User: The target is the S4 domain-containing protein from Pectobacterium.
Target sequence: MGGYCWSVRKPLTLIDFCSQALADMSRSELRRLIRSGAVRVNTHKETDERAMINPEPGMLLWLGKHHRFIVR
Starting antibody Fv, numbered sequentially along each chain: VH: QVQLVQSGAEVKKPGASVKVSCKASGYIFTDHYMNWVRQAPGQGLEWMGNIDPEDGKTNYNEKFKNRVTMTRDTSTSTVYMELSSLRSEDTAVYYCARQSLLGLDYWGQGTLVTVSS VL: DIVMTQSPDSLAVSLGERATINCKSSQSLLYELIDVEKLTWYQQKPGQPPKLLIYWASTRASGVPDRFSGSGSGTDFTLTISSLQAEDVAVYYCQNMLSNPKTFGGGTKVEIK

Modelled complex:
């Protein structure tokens, strides 16, 4: 299964979700980006890496101003 | 500016080991996996593995069958790649390359390792 | 392991003409969770380390001229140089970024005819 993960279908922390979705980035980099306000879930900027999210198909993940991902 | 500076060229005999260093600057060292890629003369690129410099966790290409060890020193922002039980076919330029969301975005200058009897 | 196969091995193209490089993967490079093709292109000029050119199959890295474009999905990918310049003489590599080992294609050497 090229990159699809069942764990994304359960609530999880923002940092765990980002680590799965953006697996090429280290947790250290992701944590720094979250804390600095560079990560947005749908329309909400989330700065708490421990915030629980419930990923569903169609959810938007923004990284900075230029990278937008649509969760499948 | 991101910069990766590697140690100098090495000449080794078969059966020896080599340890190549890669000193990083211009970014937060622990924020990016570091990869090692080699290129035999006149040939293509071969991915050897990577290391997370924050915790030292590695992913190795199985081809190297426990001959490769990657380590880091966070106090000097330096990654090391050691290849043991050298053979003539290990003659190559060895590159370190920083990993980002986009891929391997910055590369060291390369270190030529020559294995000859 | 995902096998990356490039064609042709070498290509001679007149200045200003189109160069087309193909890359096939043995498995899909689609990362379904975020709908991203995890295929990267590199340019390596003689005596230099590789340079990241295209990521996610079709997105140009910063500073890469518009004449470079990437396309394709799944297992079939293409790098196109729309109007070859002298400075484009290089070997081009595709790379699997979906899964370890992060394998490369065998390379395509582009020369001026």
């Amino acid at each position: 299964m090229g990159g699809y993960c069942w764990s994304v279908r359960k609530p999880l922390t923002l940092i765990d979700f980002c680590s799965q979705a953006l697996a090429d980035m280290s947790r250290s980099e992701l944590r720094r980006l979250i804390r600095s306000g560079a990560v947005r879930v749908n329309t909400h900027k989330e700065t708490d890496e421990r915030a629980m999210i419930n990923p569903e198909p169609g959810m938007l993940l923004w990284l900075g101003k230029h990278h937008r991902f649509i969760v499948r | 500016q991101v910069q990766l500076v590697q140690s100098g060229a090495e000449v080794k005999k078969p059966g020896a080991s080599v340890k190549v260093s890669c000193k990083a600057s211009g970014y937060i060292f622990t924020d990016h996996y570091m990869n090692w890629v080699r290129q035999a003369p006149g040939q293509g690129l071969e991915w050897m593995g990577n290391i997370d410099p924050e915790d030292g966790k590695t992913n190795y290409n199985e081809k190297f069958k426990n001959r490769v060890t990657m380590t880091r020193d966070t106090s000097t922002s330096t990654v090391y790649m050691e290849l043991s039980s050298l053979r003539s076919e290990d003659t190559a330029v060895y590159y370190c390359a920083r990993q980002s969301l986009l891929g391997l975005d910055y590369w060291g200058q390369g270190t030529l390792v020559t294995v000859s009897s | 392991d995902i096998v990356m196969t490039q064609s042709p091995d070498s290509l001679a193209v007149s200045l200003g003409e189109r160069a087309t490089i193909n890359c096939k993967s043995s498995q899909s490079l689609l990362y379904e969770l975020i709908d991203v093709e995890k295929l990267t292109w590199y340019q390596q000029k003689p005596g230099q380390p590789p340079k990241l050119l295209i990521y996610w199959a079709s997105t140009r890295a910063s500073g890469v001229p518009d004449r470079f474009s990437g396309s394709g999905s799944g297992t079939d990918f293409t790098l196109t140089i729309s109007s070859l310049q002298a400075e484009d003489v290089a070997v081009y590599y595709c790379q699997n970024m979906l899964s370890n080992p992060k394998t490369f294609g065998g390379g395509t050497k582009v020369e001026i005819k």

Expert: Nothing here has been assayed, so every structure and every effect on binding is a model's prediction.

User: What does VH I28V/VL E32A do?

Expert: Predicted affinity decreases sharply, and the starting design remains the incumbent. VH V28 still lies against target R32, but VL A32 only grazes target Y4, which the glutamate rested on. VL Y55 also loses target H67. Both side chains shrink, so reduced packing may contribute.

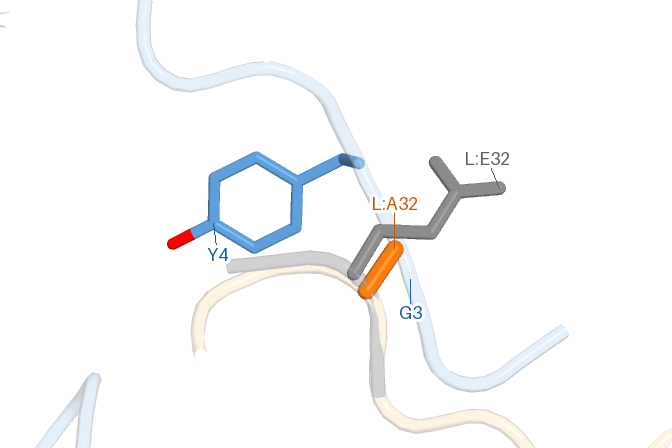
VL E32A near target G3 and Y4, with the old side chain gray, the new one orange and the target blue. These views use one predicted model apiece and draw its polar contacts as dashes; the text goes by what most predictions agree on, which may be fewer bonds.

User: How about VH L104F/VL Y31K?

Expert: This candidate ranks higher and becomes the incumbent. VL K31 keeps the tyrosine's hydrogen bond to the target Q20 backbone and its packing on A21, so the ring appears dispensable. VH 104 makes no lasting target contact either way. VL L33 gains target F17, while contacts with Y4 and H67 are shed. Neither substitution can be credited alone.

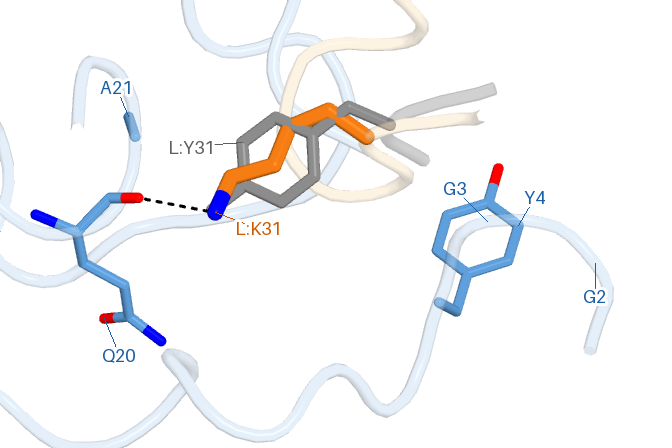
VL Y31K beside target Q20 and A21.

User: And VH H32Y/L101W?

Expert: The pair is predicted to weaken binding greatly, leaving no reliable pose. VH H32 only skims the target, but VH L101 nestles against target L22, M25 and H67. Tryptophan may be too bulky for that largely hydrophobic patch.

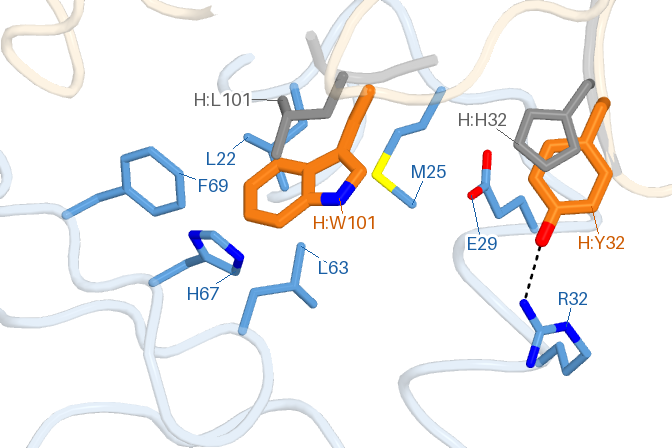
VH L101W and H32Y with target L22, M25, E29 and H67.

User: What happens with VH D31G/VH E54K/VL D35E?

Expert: It ranks far lower. VH G31 keeps a backbone hydrogen bond to target S26 but gives up the aspartate's hydrogen bond to S28 and salt bridge to R32. VH K54 cannot pair with target R31, and VL E35, though still acidic, loses the bridge to R72. Uncoupling these arginines probably outweighs the new contacts nearby.

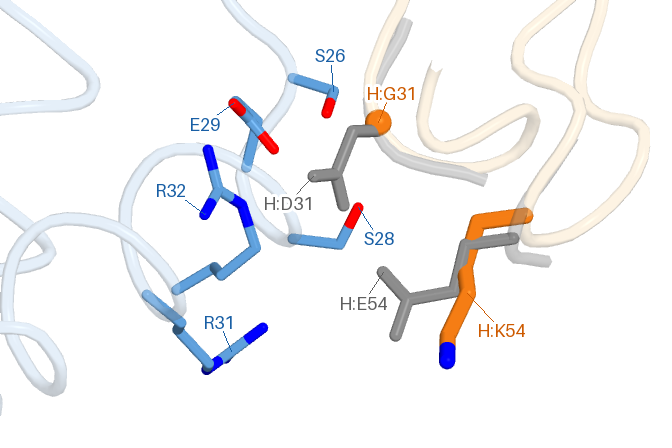
VH D31G and E54K with target S26, S28, R31 and R32.

User: What about VH I28T/VL L33D?

Expert: Predicted affinity decreases steeply, and the Fv cannot be placed with confidence. VH I28 lies against target R32, while VL L33, in CDR-L1, contacts F17, Q20 and A21. Putting a charge on that mostly nonpolar surface is the likelier problem.

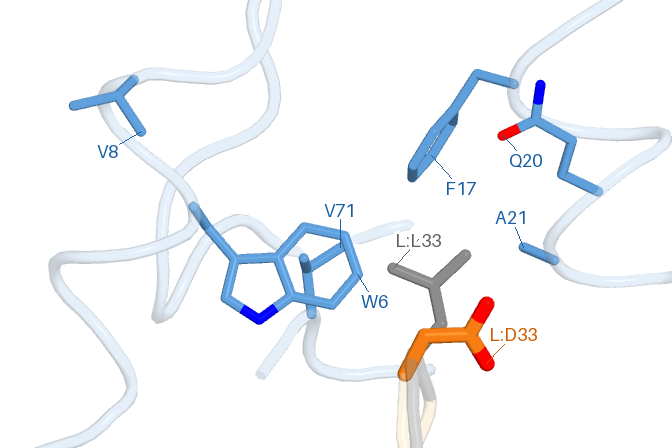
VL L33D among target V8, F17, Q20 and A21.

User: How does VH D31E/VL E32M fare?

Expert: It is predicted to impair binding. VH E31 retains the salt bridge to target R32, but loses the S28 hydrogen bond and brings its charge close to E29. VL M32 picks up target C5 at the expense of an acidic group. Either substitution could be responsible.

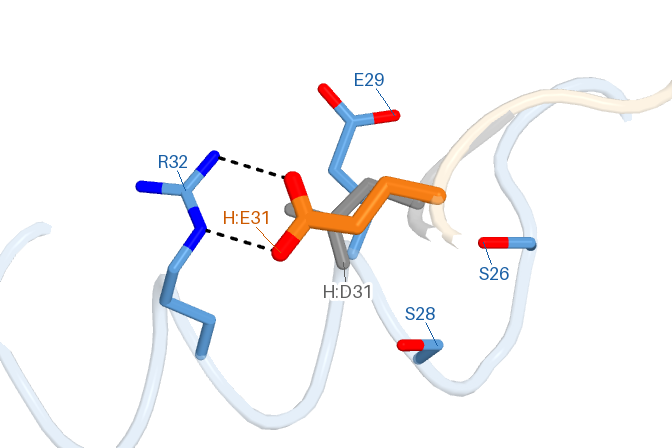
VH D31E beside target S28, E29 and R32.

User: And VH D31L/S100G?

Expert: This one ranks much lower. VH L31 touches target S28 and E29, but leucine can supply neither the S28 hydrogen bond nor the R32 salt bridge. VH G100 brushes target D24 as serine did, yet may loosen CDR-H3, where VH L101 loses target L22.

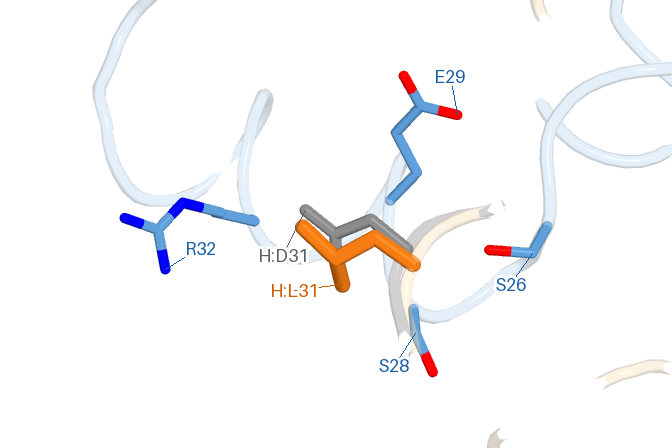
VH D31L with target S26, S28, E29 and R32.

User: What comes of VH Y33V/VL I34V/VL V36E?

Expert: Predicted affinity decreases greatly, with no dependable pose. In the incumbent, VH Y33 rests on target S26, VL I34 on A21 and F69, and VL V36 on F69. Trimming side chains while placing a charge beside that phenyl ring plausibly undermines the packing.

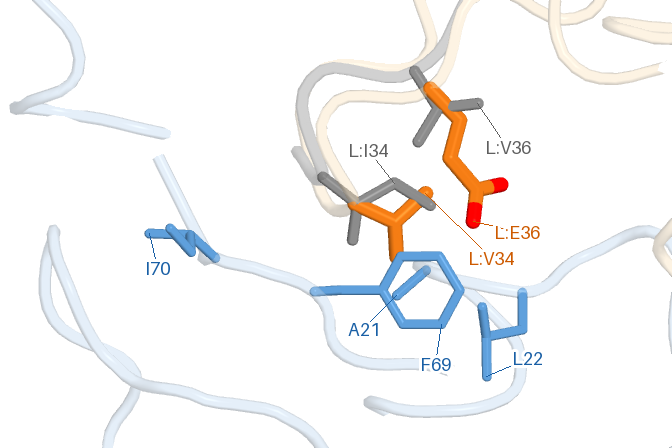
VL I34V and V36E, overlaid on the incumbent's pose, near target A21 and F69.

User: What about VH L102F/VL L33R/VL K102D?

Expert: The set is predicted to impair binding severely and yields no trustworthy complex. VH L102 and VL K102 only graze target H67 and D24, respectively. Arginine at VL 33 may suit the nonpolar patch poorly, and VL D102 could repel target D24.

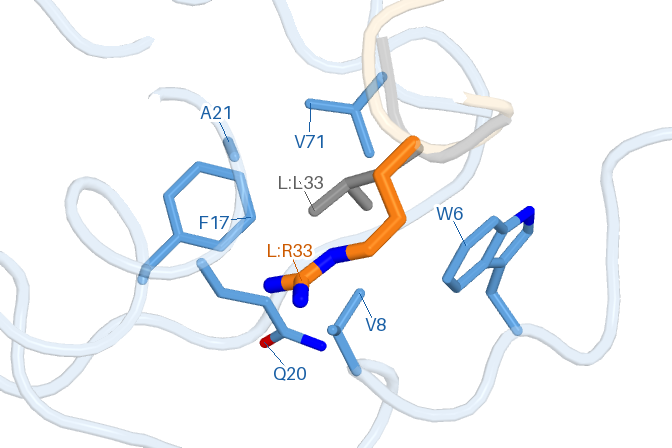
VL L33R, overlaid on the incumbent's pose, near target F17, Q20 and A21.

User: How about VH E54W/Q99Y?

Expert: It ranks far lower, and its pose is uncertain. The substitutions remove VH E54's salt bridge to target R31 and the amide through which VH Q99 bonds to the D24 backbone. Large rings may fit these polar sites badly.

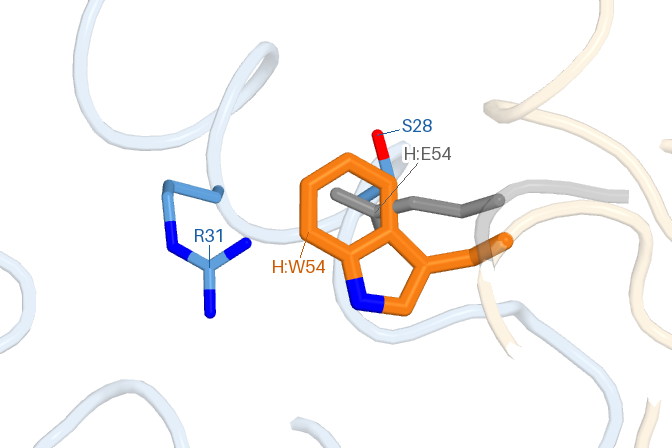
VH E54W beside target S28 and R31.

User: And VH Y33N/VL L33P?

Expert: These are predicted to weaken binding markedly, with no convincing placement. VH N33 lacks the ring that covered target S26. VL L33 shares a backbone hydrogen bond with target R72, which proline could disrupt, since it has no amide hydrogen and constrains the loop.

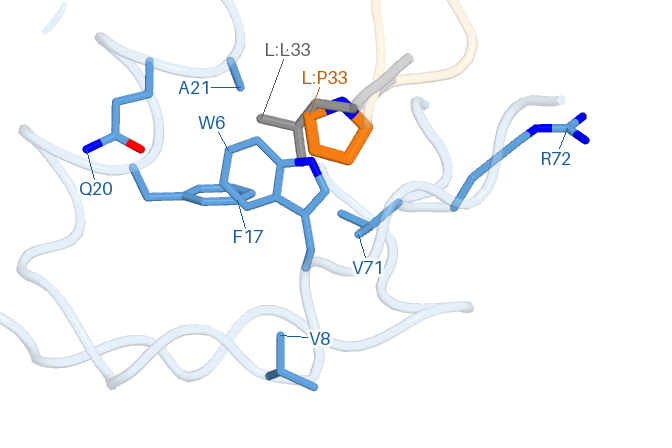
VL L33P with target F17, A21 and R72.

User: What does VL E32D/L33M do?

Expert: Predicted affinity increases, making this the incumbent. VL M33 preserves the packing on target Q20 and A21 and the backbone bond to R72, while VL D32 stays peripheral. VL L30 and K31 now engage target R72, although VL D35 loses its salt bridge there, and VH L101 trades target H67 for F69. A flexible hydrophobic residue next to a shorter acid may let CDR-L1 settle better.

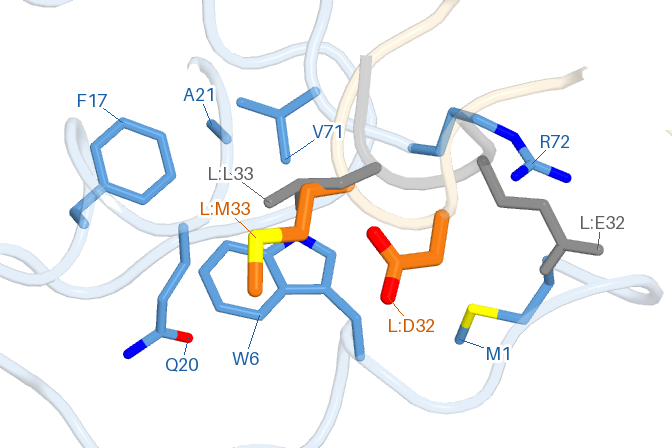
VL L33M and E32D with target Q20, A21 and R72.

User: What about VH I28T/VL T59N/VL M97R?

Expert: Predicted affinity is essentially unchanged, so the incumbent stays. VL R97 forms a salt bridge with target D24, which methionine scarcely reached. However, VH T28 largely lets go of target R32, and VL 59 remains off the interface. A gain and a loss may be cancelling.

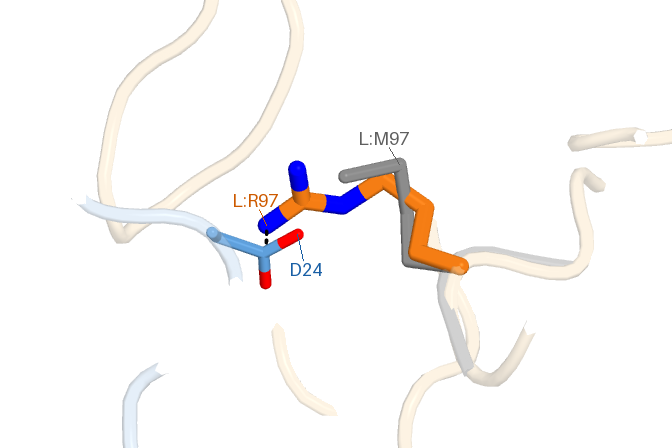
VL M97R beside target D24.

User: And VL A61H/M97R/K102L?

Expert: This combination is predicted to strengthen binding and takes over as incumbent. VL R97 again pairs with target D24, and VH L101 regains H67. VL H61 makes no stable target contact, and VL L102 drops the lysine's faint touch on D24. The salt bridge is the most direct explanation, though arginine is never tested alone.

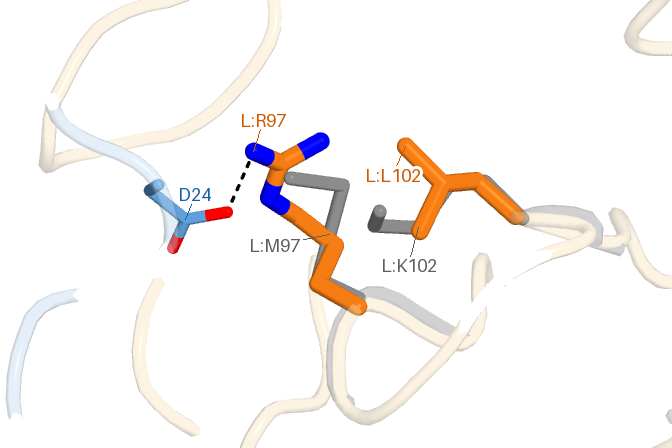
VL M97R and K102L near target D24.

User: How does VH I28T/VL D32E compare?

Expert: It ranks lower. VH T28 still meets target R32, and VL E32 stays at the fringe. VL D35 recovers its bridge to target R72, but packing is lost between VL L30 and R72, VH Q99 and D24, and VH L101 and F69. Restoring a salt bridge apparently cannot make up for that.

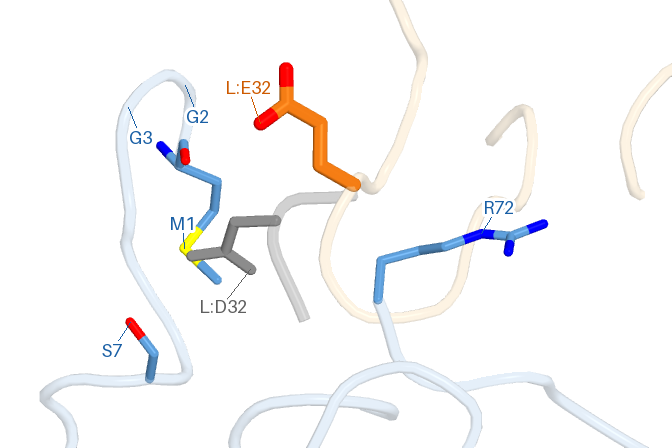
VL D32E near target G2, G3 and R72.

User: What happens with VL D32W/I34D?

Expert: Predicted affinity decreases drastically, and no credible pose emerges. VL D32 hardly reaches the target, whereas VL I34 sits against target A21, F69 and I70. Burying aspartate there would probably be costly, and the tryptophan may also disturb the loop.

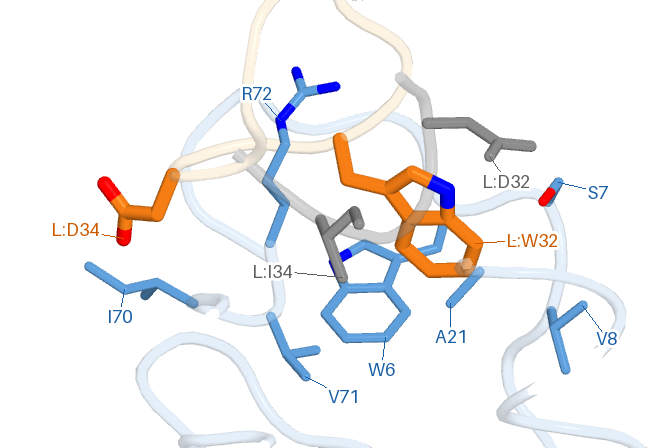
VL D32W and I34D, overlaid on the incumbent's pose, near target A21, I70 and R72.

User: How about VH T30H/VL L30Q?

Expert: It ranks about level, and the incumbent stands. VH H30 skims target S26 and S28 as threonine did, and VL Q30 still rests on R72, suggesting both positions are tolerant. VH E54 bridges to target R31 and VL M33 reaches W6, without evident benefit.

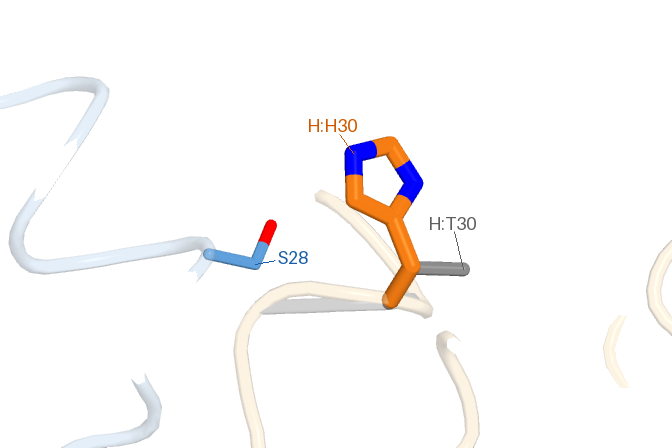
VH T30H near target S28.

User: And VH D31E/VL Y55F?

Expert: Predicted binding holds roughly steady, so neither is adopted. VH E31 again keeps the bridge to target R32, loses the S28 hydrogen bond and approaches E29. VL F55 gives up only a marginal touch on target H67. Glutamate thus seems acceptable at VH 31, hinting that VL E32M contributed to the earlier decline.

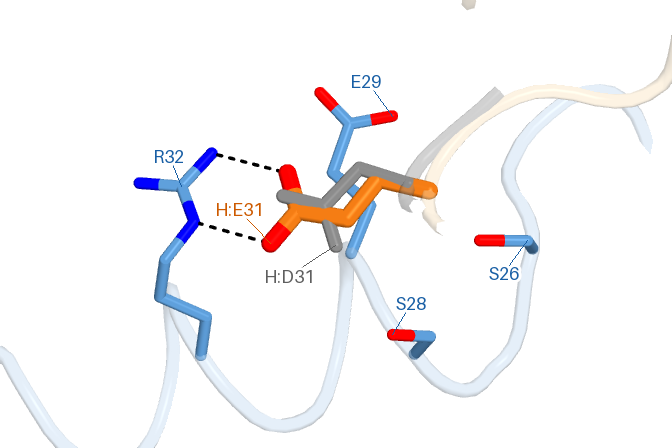
VH D31E with target S26, S28, E29 and R32.

User: Which design is best overall, and what does this target want?

Expert: The best carries VH L104F and VL Y31K/E32D/L33M/A61H/M97R/K102L. It ranks far higher than the start, with a confidently predicted interface.

Its sequence: VH: QVQLVQSGAEVKKPGASVKVSCKASGYIFTDHYMNWVRQAPGQGLEWMGNIDPEDGKTNYNEKFKNRVTMTRDTSTSTVYMELSSLRSEDTAVYYCARQSLLGFDYWGQGTLVTVSS VL: DIVMTQSPDSLAVSLGERATINCKSSQSLLKDMIDVEKLTWYQQKPGQPPKLLIYWASTRHSGVPDRFSGSGSGTDFTLTISSLQAEDVAVYYCQNRLSNPLTFGGGTKVEIK

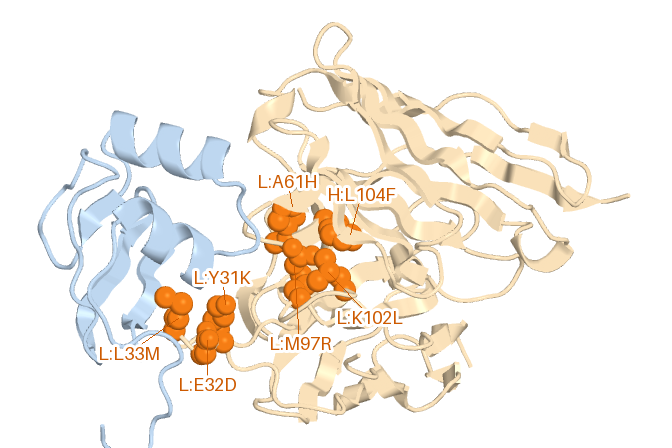
The final complex, with the target pale blue, the binder pale orange and the changed side chains as orange spheres.

The predictions favor a hydrophobic center. Methionine or leucine at VL 33 covers target F17, Q20 and A21, with its backbone bonded to R72. VL I34, VL V36 and VL W56 gather around target F69, and VH L101 spans L22, M25, H67 and F69.

Around that center, they favor matched polar groups: an acid at VH 31 for target R32, VL K38 and R97 for target D24, VH Q99 for the D24 backbone, and VL K31 for the Q20 backbone. VH I28, VH Y33 and a short acid at VL 32 also look worth keeping.

They disfavor charges at VL 33, 34 or 36, proline at VL 33, loss of the VH 31 acid, and bulky aromatics at VH 54, 99 or 101. Because every candidate combines substitutions, these preferences for individual positions remain inferences.